# Designing a nanobody against a ribonuclease P protein

The target was the ribonuclease P protein component from Nesterenkonia.

Target sequence: MLPRDHRLTASRDFGAVMRRGARAGGSAVVVTVLFRQTEPDTERDAEPAPWRGGLIVSKAVGNAVVRHRTQRRLRHILAELMAEPGLIPEGVGVDVVVRALQQVPETSHEELLGEVRSGIRRAVKKARRHLERTDA

Starting nanobody, numbered sequentially: EVQLVESGGGLVQTGDSLRLSCAASGSITVNQATAWFRQAPGKQRELVARVIFENLTTYADFAKVRFTISRDTAKQTVYLQMSSLRPEDTAVYYCAVVRSYRWYWGQGTQVTVSS

The predicted pose of the binder on its target:
């Protein structure tokens, strides 16, 4: 289970990522990233906004046992990638949703980790380009 | 593990401009925010401006018009251009970088704006 401060749990927040986020797809997953602005709080120490992660595992992945296993695999992978320096931007709010495709049960751990890492990297780059293009 | 050294502070008069610089001795990427904060006597430290990626900036309301943050990741340097300075801008200005979900701070540089 992701730490509480890193869980994307509200349906409104999930919807915002899916509607406005930048997508990067692979053979096993689709990663969507949305940047979230945080405002300074004049009565509290300014703290960096944490990233938040969520998963979408539909019936297309398999039965309940297969879906539950897929959720555990992806949760573990996100926790590992959290510790990877420079992958997830820090100092801006980052909401990440990983959607499992039907190939996940047949995808090795090493391949799935690589696909999620690559998806995050590409989705962050795309999200960054969109923000920079809309200018000041 | 990252060291930040501010420079460019000093005593100036109301209406003057001043450019602060911050040299970093650690590896800072475009994926880590860098920022300027300030602390006036008897007040809490407050954000002045923050930048991440190439040029995604955020400014406190008091800074939006008069101050500009920029950085050069190749030189590992962050700048704060301040114009139309006022006595209420008097503070110690701190450079900061986000690492492992925490701000790391420099030693600060004093800016004093006289009437």
């Amino acid at each position: 289970m992701l730490p509480r401060d890193h869980r994307l749990t509200a349906s409104r927040d999930f919807g915002a990522v899916m509607r406005r986020g930048a997508r990067a797809g692979g053979s096993a997953v689709v990663v969507t990233v949305l940047f979230r602005q945080t405002e300074p709080d004049t009565e509290r120490d300014a703290e960096p906004a944490p990233w938040r992660g969520g998963l979408i595992v539909s019936k297309a992945v398999g039965n309940a046992v297969v879906r539950h296993r897929t959720q555990r695999r992806l949760r573990h992978i996100l926790a590992e990638l959290m510790a990877e320096p420079g992958l997830i931007p820090e100092g801006v709010g980052v909401d990440v949703v990983v959607r499992a495709l039907q190939q996940v049960p047949e995808t090795s751990h090493e391949e799935l980790l690589g696909e999620v890492r690559s998806g995050i990297r590409r989705a962050v780059k795309k999200a960054r380009r969109h923000l920079e293009r809309t200018d000041a | 593990e990252v060291q930040l050294v501010e420079s460019g502070g000093g005593l100036v008069q109301t209406g003057d401009s001043l450019r602060l610089s911050c040299a970093a001795s650690g590896s800072i990427t475009v994926n880590q925010a860098t920022a300027w904060f300030r602390q006036a006597p008897g007040k809490q430290r407050e954000l002045v401006a923050r930048v991440i990626f190439e040029n995604l900036t955020t400014y406190a309301d008091f800074a939006k018009v008069r101050f500009t943050i920029s950085r050069d990741t190749a030189k590992q340097t962050v700048y704060l251009q301040m114009s139309s300075l006022r006595p209420e801008d008097t503070a110690v200005y701190y450079c900061a970088v986000v690492r492992s979900y925490r701000w790391y701070w420099g030693q600060g540089t004093q800016v004093t704006v006289s009437s």

All structures and binding effects described here were computed by a prediction model, not measured in a laboratory.

## Candidate 1

The nanobody received asparagine in place of Gln32, glycine in place of Phe53, lysine in place of Val98 and tyrosine in place of Trp103. Gln32 had grazed target Glu90, and Phe53 had packed against target Phe35, Pro89 and Arg128. Val98 and Trp103 had met target Pro48, with Val98 also reaching Glu90 and Gly91.

These swaps were predicted to diminish binding greatly, and the starting design remained the reference. No reliable pose emerged, plausibly because nonpolar packing was lost.

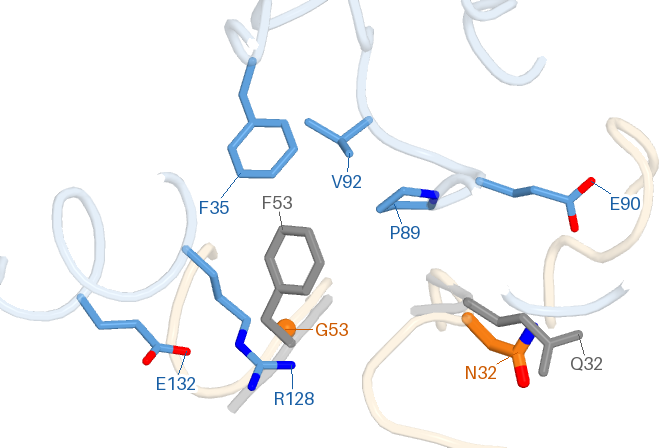
Gly53 and Asn32 are overlaid on the earlier pose near target Phe35, Pro89 and Glu90, with old side chains gray, new ones orange and target residues blue. Here and below, any dashes link polar atoms that lie close in one sampled model; the discussion ignores those that don't recur across predictions.

## Candidate 2

CDR2 took phenylalanine in place of both Asn55, which had no steady contact, and Leu56, which had brushed target Gln37 and Leu131.

The pair was predicted to boost binding and became the reference. Phe55 lay against target Arg128, Leu131, Glu132 and Asp135, while Phe56 covered target Val92 and Leu131. The rings probably buried exposed nonpolar surface, including the carbon stems of charged helix residues.

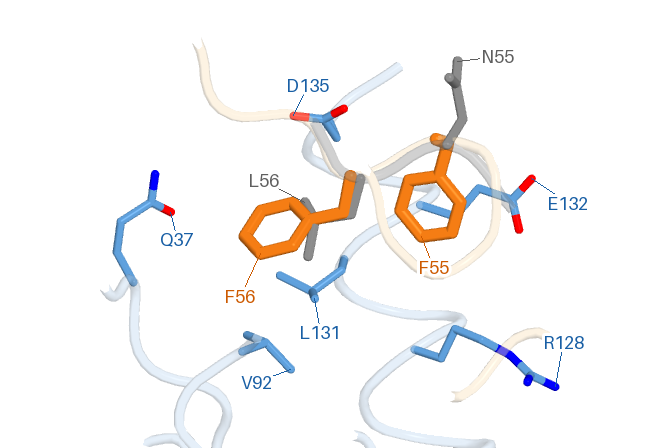
Phe55 and Phe56 are shown with target Val92, Arg128, Leu131 and Glu132.

## Candidate 3

This candidate carried leucine in place of Phe56, serine in place of Thr58, asparagine in place of Arg99 and lysine in place of Arg102. Phe56 had covered target Val92 and Leu131, and Thr58 had hydrogen-bonded to target Gln37. The arginines had skimmed target Glu90 and Ala46, respectively.

Predicted binding was essentially unchanged, so the reference stood. All the new residues made only glancing contacts, suggesting that the retained Phe55 supplied much of the preceding gain.

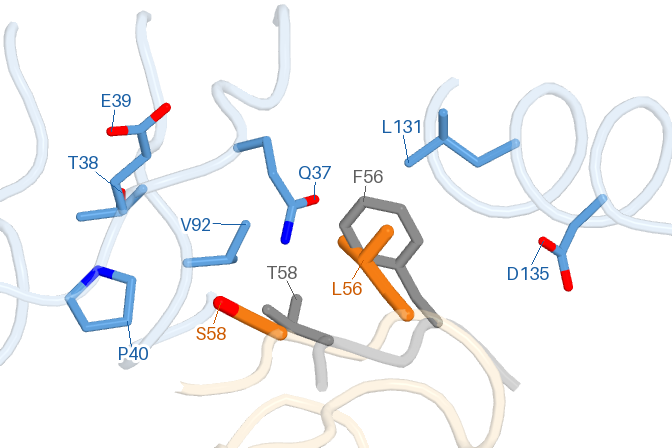
Leu56 and Ser58 are shown with target Gln37, Val92 and Leu131.

## Candidate 4

The swaps were arginine in place of Phe53 and phenylalanine in place of Tyr101. Phe53 had rested on target Phe35, Pro89 and Arg128. Tyr101, in CDR3, had packed against target Trp51 and Glu90 and hydrogen-bonded to the target's Met82 backbone.

Together they were predicted to diminish binding sharply. The model found no dependable pose, perhaps because Arg53 brought positive charge into a largely nonpolar site beside target Arg128.

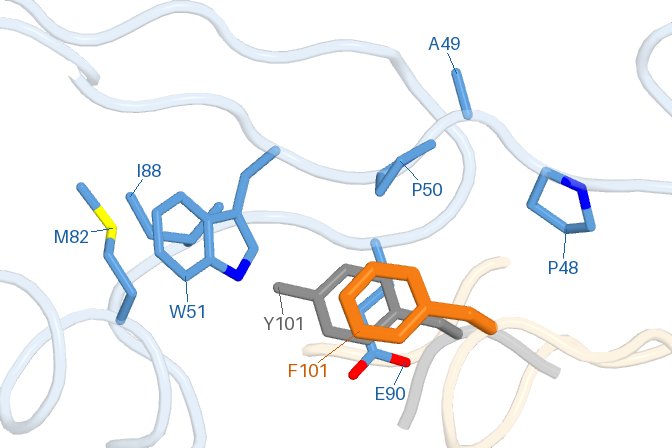
Phe101 is shown with target Trp51, Met82 and Glu90.

## Candidate 5

Phenylalanine in place of Tyr101 was next paired with tryptophan in place of Phe53, altering the same contacts around target Trp51 and Phe35.

Binding was predicted to hold level, and the reference was kept. Trp53 preserved the old ring's contacts and added target Leu131. Phe101 met target Ile88 and kept a backbone hydrogen bond to Glu90, while binder Asn31 lost its bond to the target's Gly86 backbone. The comparison implicated Arg53 in candidate 4's decline.

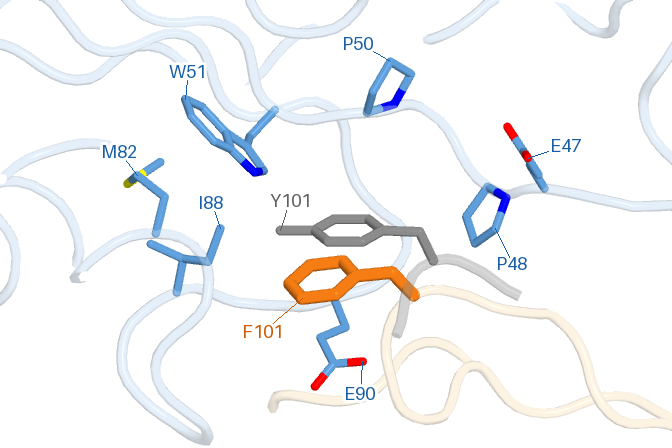
Phe101 is shown with target Trp51, Ile88 and Glu90.

## Candidate 6

Histidine went in place of Phe53 and Phe56, and arginine in place of Thr58 and Tyr101. The phenylalanines had covered the target patch around Phe35 and Val92, Thr58 had bonded to target Gln37, and Tyr101 had leaned on target Trp51.

The combination was predicted to diminish binding severely and gave no trustworthy pose. Smaller, polar histidine rings may have suited the patch poorly, though no swap was isolated.

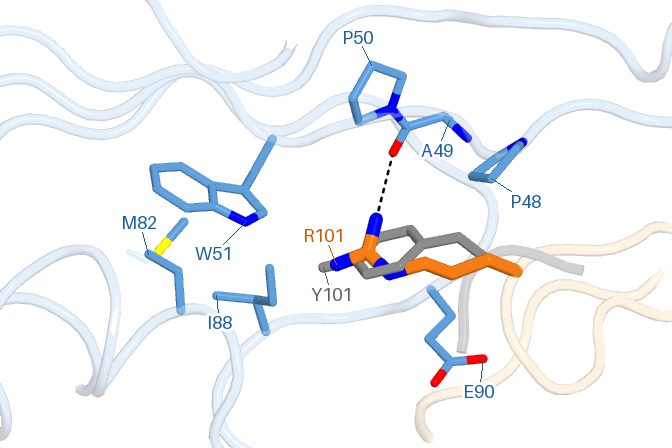
Arg101 is shown with target Trp51, Met82 and Glu90.

## Candidate 7

CDR3 received asparagine in place of both Ser100, whose backbone had bonded to target Glu90, and Tyr101, which had contacted target Trp51, Met82 and Glu90.

No appreciable change in binding was predicted, leaving the reference in place. Both asparagines made backbone hydrogen bonds to target Glu90, although binder Asn31 again lost its bond to target Gly86. The main chain here apparently mattered more than the tyrosine ring.

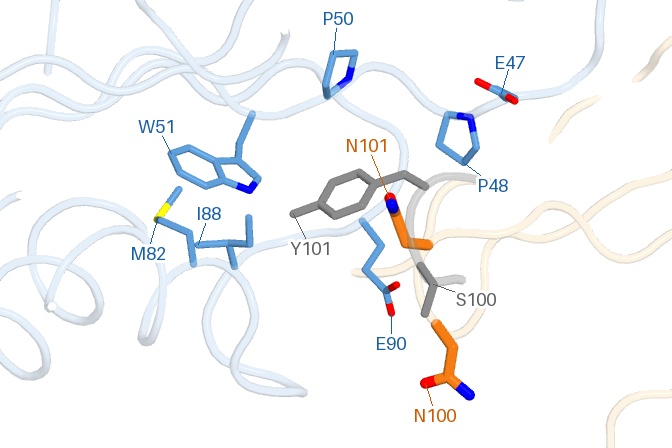
Asn100 and Asn101 are shown with target Trp51 and Glu90.

## Candidate 8

This candidate had aspartate in place of Arg50, tyrosine in place of Phe53, serine in place of Arg99 and leucine in place of Tyr101. Arg50 had bonded to the target's Thr38 backbone, and Arg99 had grazed target Glu90. The aromatics had occupied their sites at target Phe35 and Trp51.

The swaps were predicted to diminish binding greatly, with no credible pose. Since positions 99 and 101 had tolerated change, the charge reversal at 50 or the added hydroxyl at 53 seemed likelier causes.

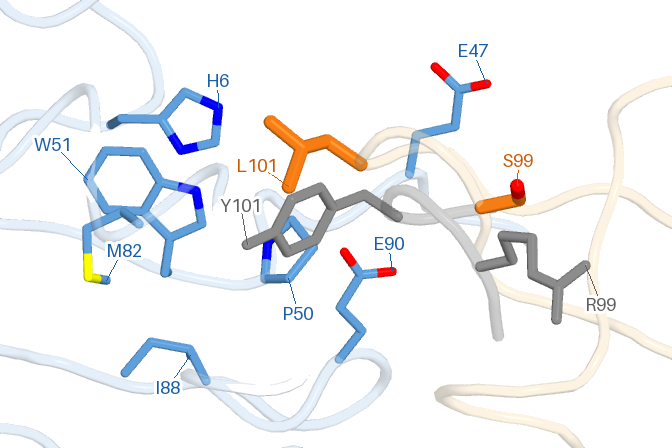
Leu101 and Ser99 are shown with target Trp51 and Glu90.

## Candidate 9

The nanobody took glutamine in place of Val30, asparagine in place of Ala33 and Tyr101, and tyrosine in place of Arg50. Val30 had brushed target Arg128, while Ala33 had paired backbones with target Glu90 and rested on Gly91. Arg50 and Tyr101 had bonded to the backbone at target Thr38 and Met82.

A steep fall in binding was predicted, and no pose was convincing. Asn101 had been tolerated before, so crowding at position 33 or the loss of Arg50 was more suspect.

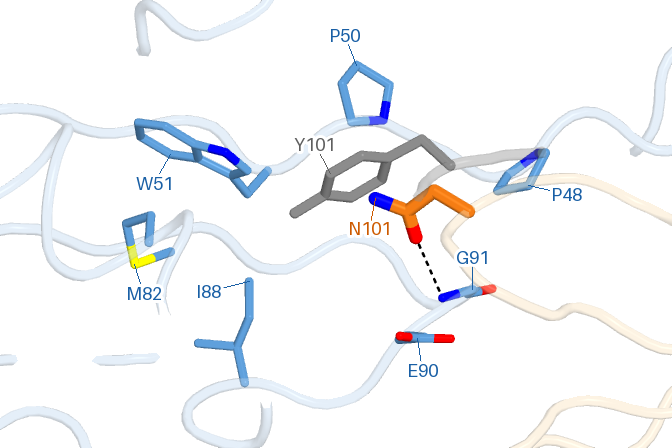
Asn101 is shown with target Trp51, Glu90 and Gly91.

## Candidate 10

Glutamate went in place of Val30 and Tyr101, leucine in place of Ile52 and tryptophan in place of Phe53. Val30 had skimmed target Arg128, Ile52 had met target Val92, and the aromatics had packed around target Phe35 and Trp51.

This set was predicted to boost binding and was adopted as the reference. Glu30 formed a salt bridge with target Arg128, and Leu52 added target Pro89. Trp53 kept the old packing, Glu101 bonded through its backbone to target Glu90, and binder Phe56 gained target Phe35. The new charge pair and fuller packing probably outweighed contacts lost at target Gln37, Thr38 and Pro40.

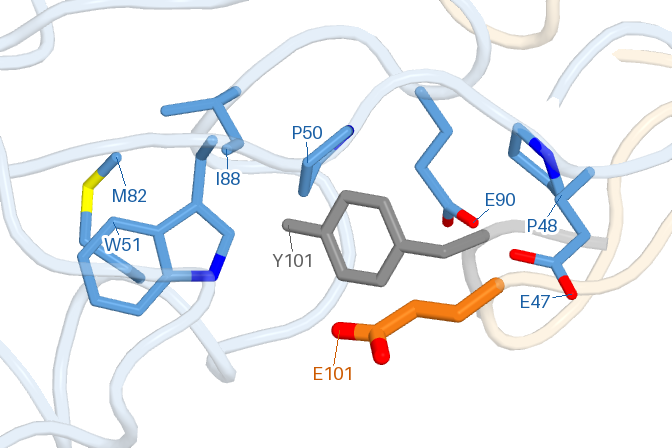
Glu101 is shown with target Trp51, Met82 and Glu90.

## Candidate 11

The swaps were phenylalanine in place of Trp53, which had covered target Phe35, Pro89 and Arg128, and serine in place of Phe55, which had lain along the target helix from Arg128 to Asp135.

They were predicted to diminish binding, so the reference stayed. Phe53 retained the same partners, but Ser55 made no lasting contact, and binder Phe56 lost target Phe35 and Val92. Binder Glu101 gained a bond to target Trp51, which evidently did not compensate. The missing ring at 55 was the likely cause.

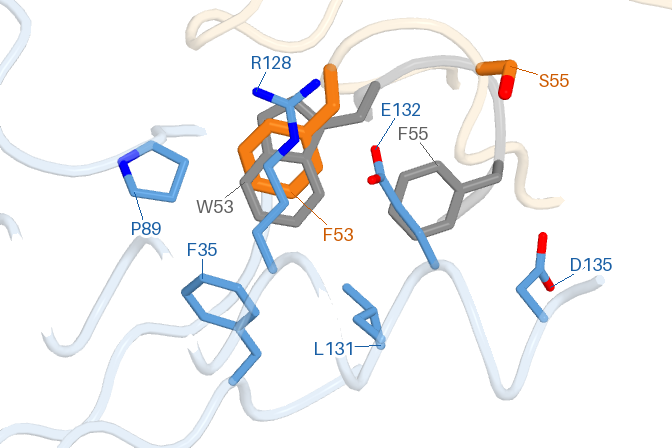
Phe53 and Ser55 are shown with target Phe35, Arg128 and Leu131.

## Candidate 12

This candidate carried tyrosine in place of Arg50, valine in place of Phe56, methionine in place of Arg102 and lysine in place of Trp103. Arg50 had contacted target Gly91 and Val92, and Phe56 had covered target Phe35, Gln37, Val92 and Leu131. Arg102 had grazed target Pro48, while Trp103 had packed on target Glu47 and Pro48.

Predicted binding diminished markedly. Tyr50 bonded to target Thr38, but Val56 and Lys103 made only slight contacts and Met102 no steady one. Losing aromatic packing in both loops probably contributed.

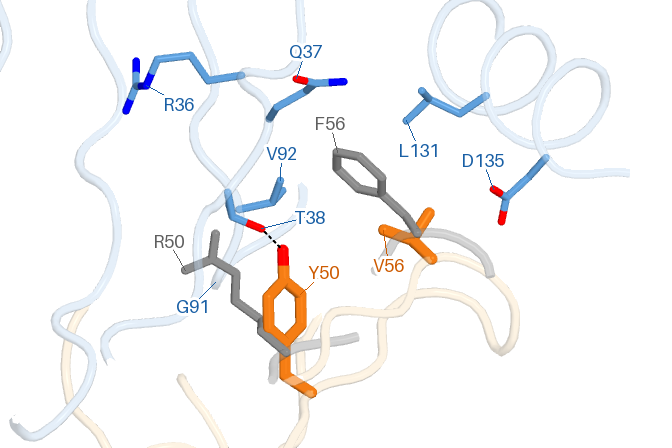
Tyr50 and Val56 are shown with target Thr38, Val92 and Leu131.

## Candidate 13

The nanobody received serine in place of Trp53, glycine in place of Phe55, leucine in place of Phe56 and glutamate in place of Arg102. The rings had spanned target Phe35, Pro89, Val92 and the Leu131 helix, whereas Arg102 had only brushed target Pro48.

These changes were predicted to diminish binding drastically. No reliable pose remained, most likely because CDR2's aromatic cluster was gone.

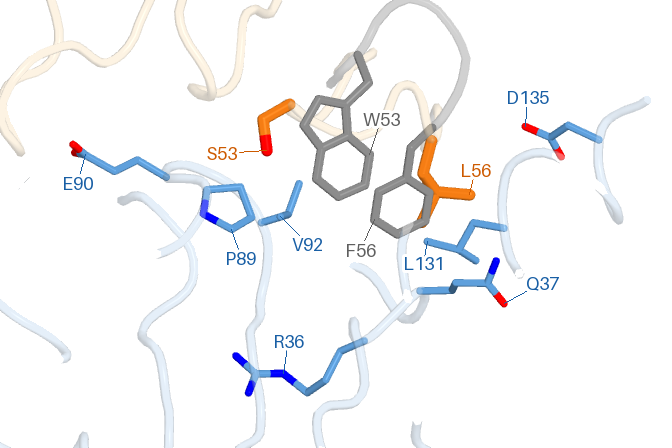
Ser53 and Leu56 are overlaid on the earlier pose near target Pro89, Val92 and Leu131.

## Candidate 14

The swaps were methionine in place of Gln32, threonine in place of Phe56, arginine in place of Val98 and glycine in place of Ser100. Gln32 and Ser100 had skimmed target Glu90. Phe56 had packed around target Val92, and Val98 against target Pro48, Glu90 and Gly91.

A large loss of binding was predicted, with no settled pose. Arg98, like the earlier lysine, may have been too long and charged for valine's site, and Thr56 offered little nonpolar surface.

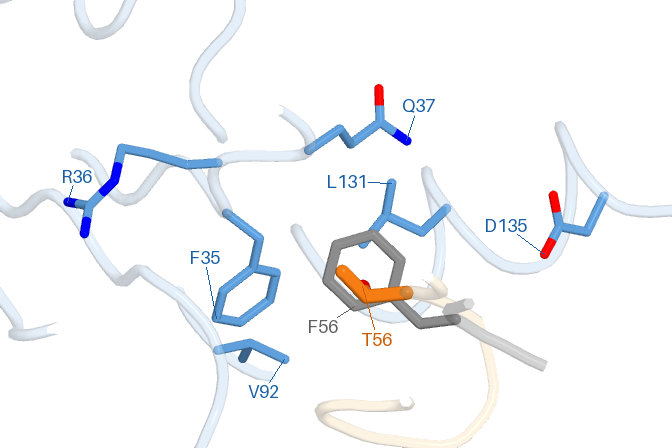
Thr56 is overlaid on the earlier pose near target Phe35, Val92 and Leu131.

## Candidate 15

This candidate had leucine in place of Phe55, asparagine in place of Phe56, lysine in place of Thr58 and tyrosine in place of Arg99. Both rings had packed on target Leu131 and nearby residues, while Thr58 and Arg99 had grazed target Gln37 and Glu90, respectively.

The set was predicted to diminish binding heavily and yielded no dependable pose. Removing both rings was the most plausible explanation.

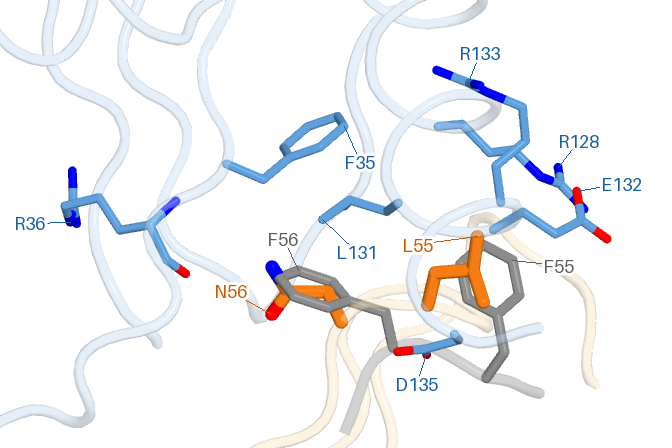
Leu55 and Asn56 are overlaid on the earlier pose near target Phe35, Leu131 and Glu132.

## Candidate 16

Alanine went in place of Leu52, which had met target Pro89 and Val92, and aspartate in place of Val98, which had met target Pro48, Glu90 and Gly91.

Binding was predicted to diminish sharply, and the pose became uncertain. Ala52 may have left a cavity, while Asp98 would have set a negative charge beside target Glu90.

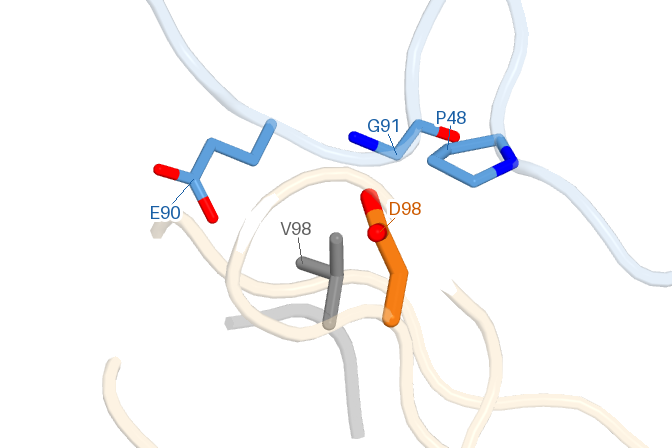
Asp98 is shown with target Pro48, Glu90 and Gly91.

## Candidate 17

The nanobody took methionine in place of Thr34, arginine in place of Thr58, asparagine in place of Ser100 and lysine in place of Arg102. Thr34 had made no steady contact, and the others had brushed target Gln37, Glu90 and Pro48, respectively.

The swaps were predicted to boost binding and were carried forward. Arg58 packed on target Glu39, bonded to its backbone and formed a salt bridge with target Glu43. Asn100 made a backbone bond to target Glu90, Met34 and Lys102 added no firm contact, and binder Arg50 lost its bond to target Gly91. Arg58's match to the acidic stretch was a likely contributor, although it was not isolated and had also appeared among candidate 6's swaps.

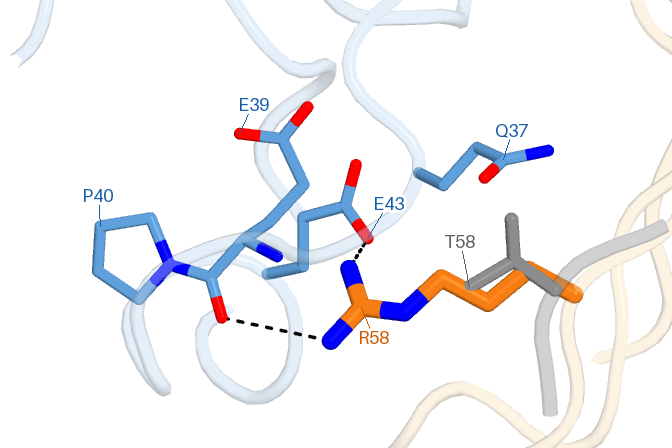
Arg58 is shown with target Gln37, Glu39 and Glu43.

## What the predictions favored

Candidate 17, which built on candidates 2 and 10, was the best overall. It had a confidently modelled interface and was predicted to bind far better than the starting design.

Final sequence: EVQLVESGGGLVQTGDSLRLSCAASGSITENQAMAWFRQAPGKQRELVARVLWEFFTRYADFAKVRFTISRDTAKQTVYLQMSSLRPEDTAVYYCAVVRNEKWYWGQGTQVTVSS

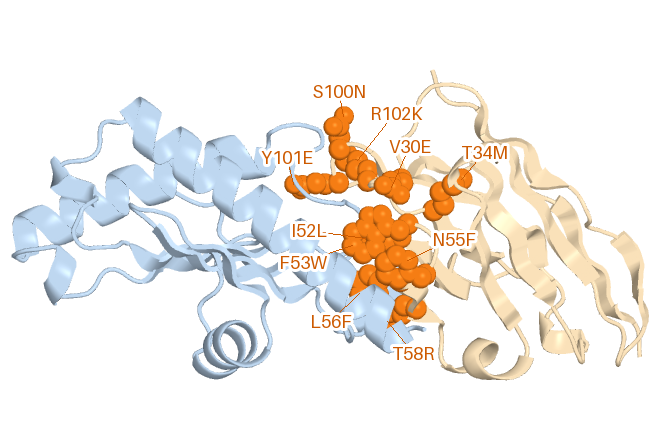
The final complex shows the target in pale blue and the nanobody in pale orange, with changed side chains as orange spheres.

The predictions favored a nonpolar CDR2 over target Phe35, Pro89, Val92 and Leu131: leucine or isoleucine at binder position 52, tryptophan or phenylalanine at 53, and phenylalanine at 55 and 56, although leucine at 56 was tolerated while 53 and 55 remained aromatic. Binder Asn31, Ala33 and positions 100 and 101 held target Glu90 through backbone hydrogen bonds, and 101 accepted varied side chains. Binder Val98 and Trp103 covered target Pro48. At the edges, the favored designs paired binder Glu30 with target Arg128 and binder Arg58 with target Glu43.

The changes to avoid, judged from combined swaps, were small or polar residues in the CDR2 cluster, charge at 53 or 98, and replacement of Arg50 or Trp103.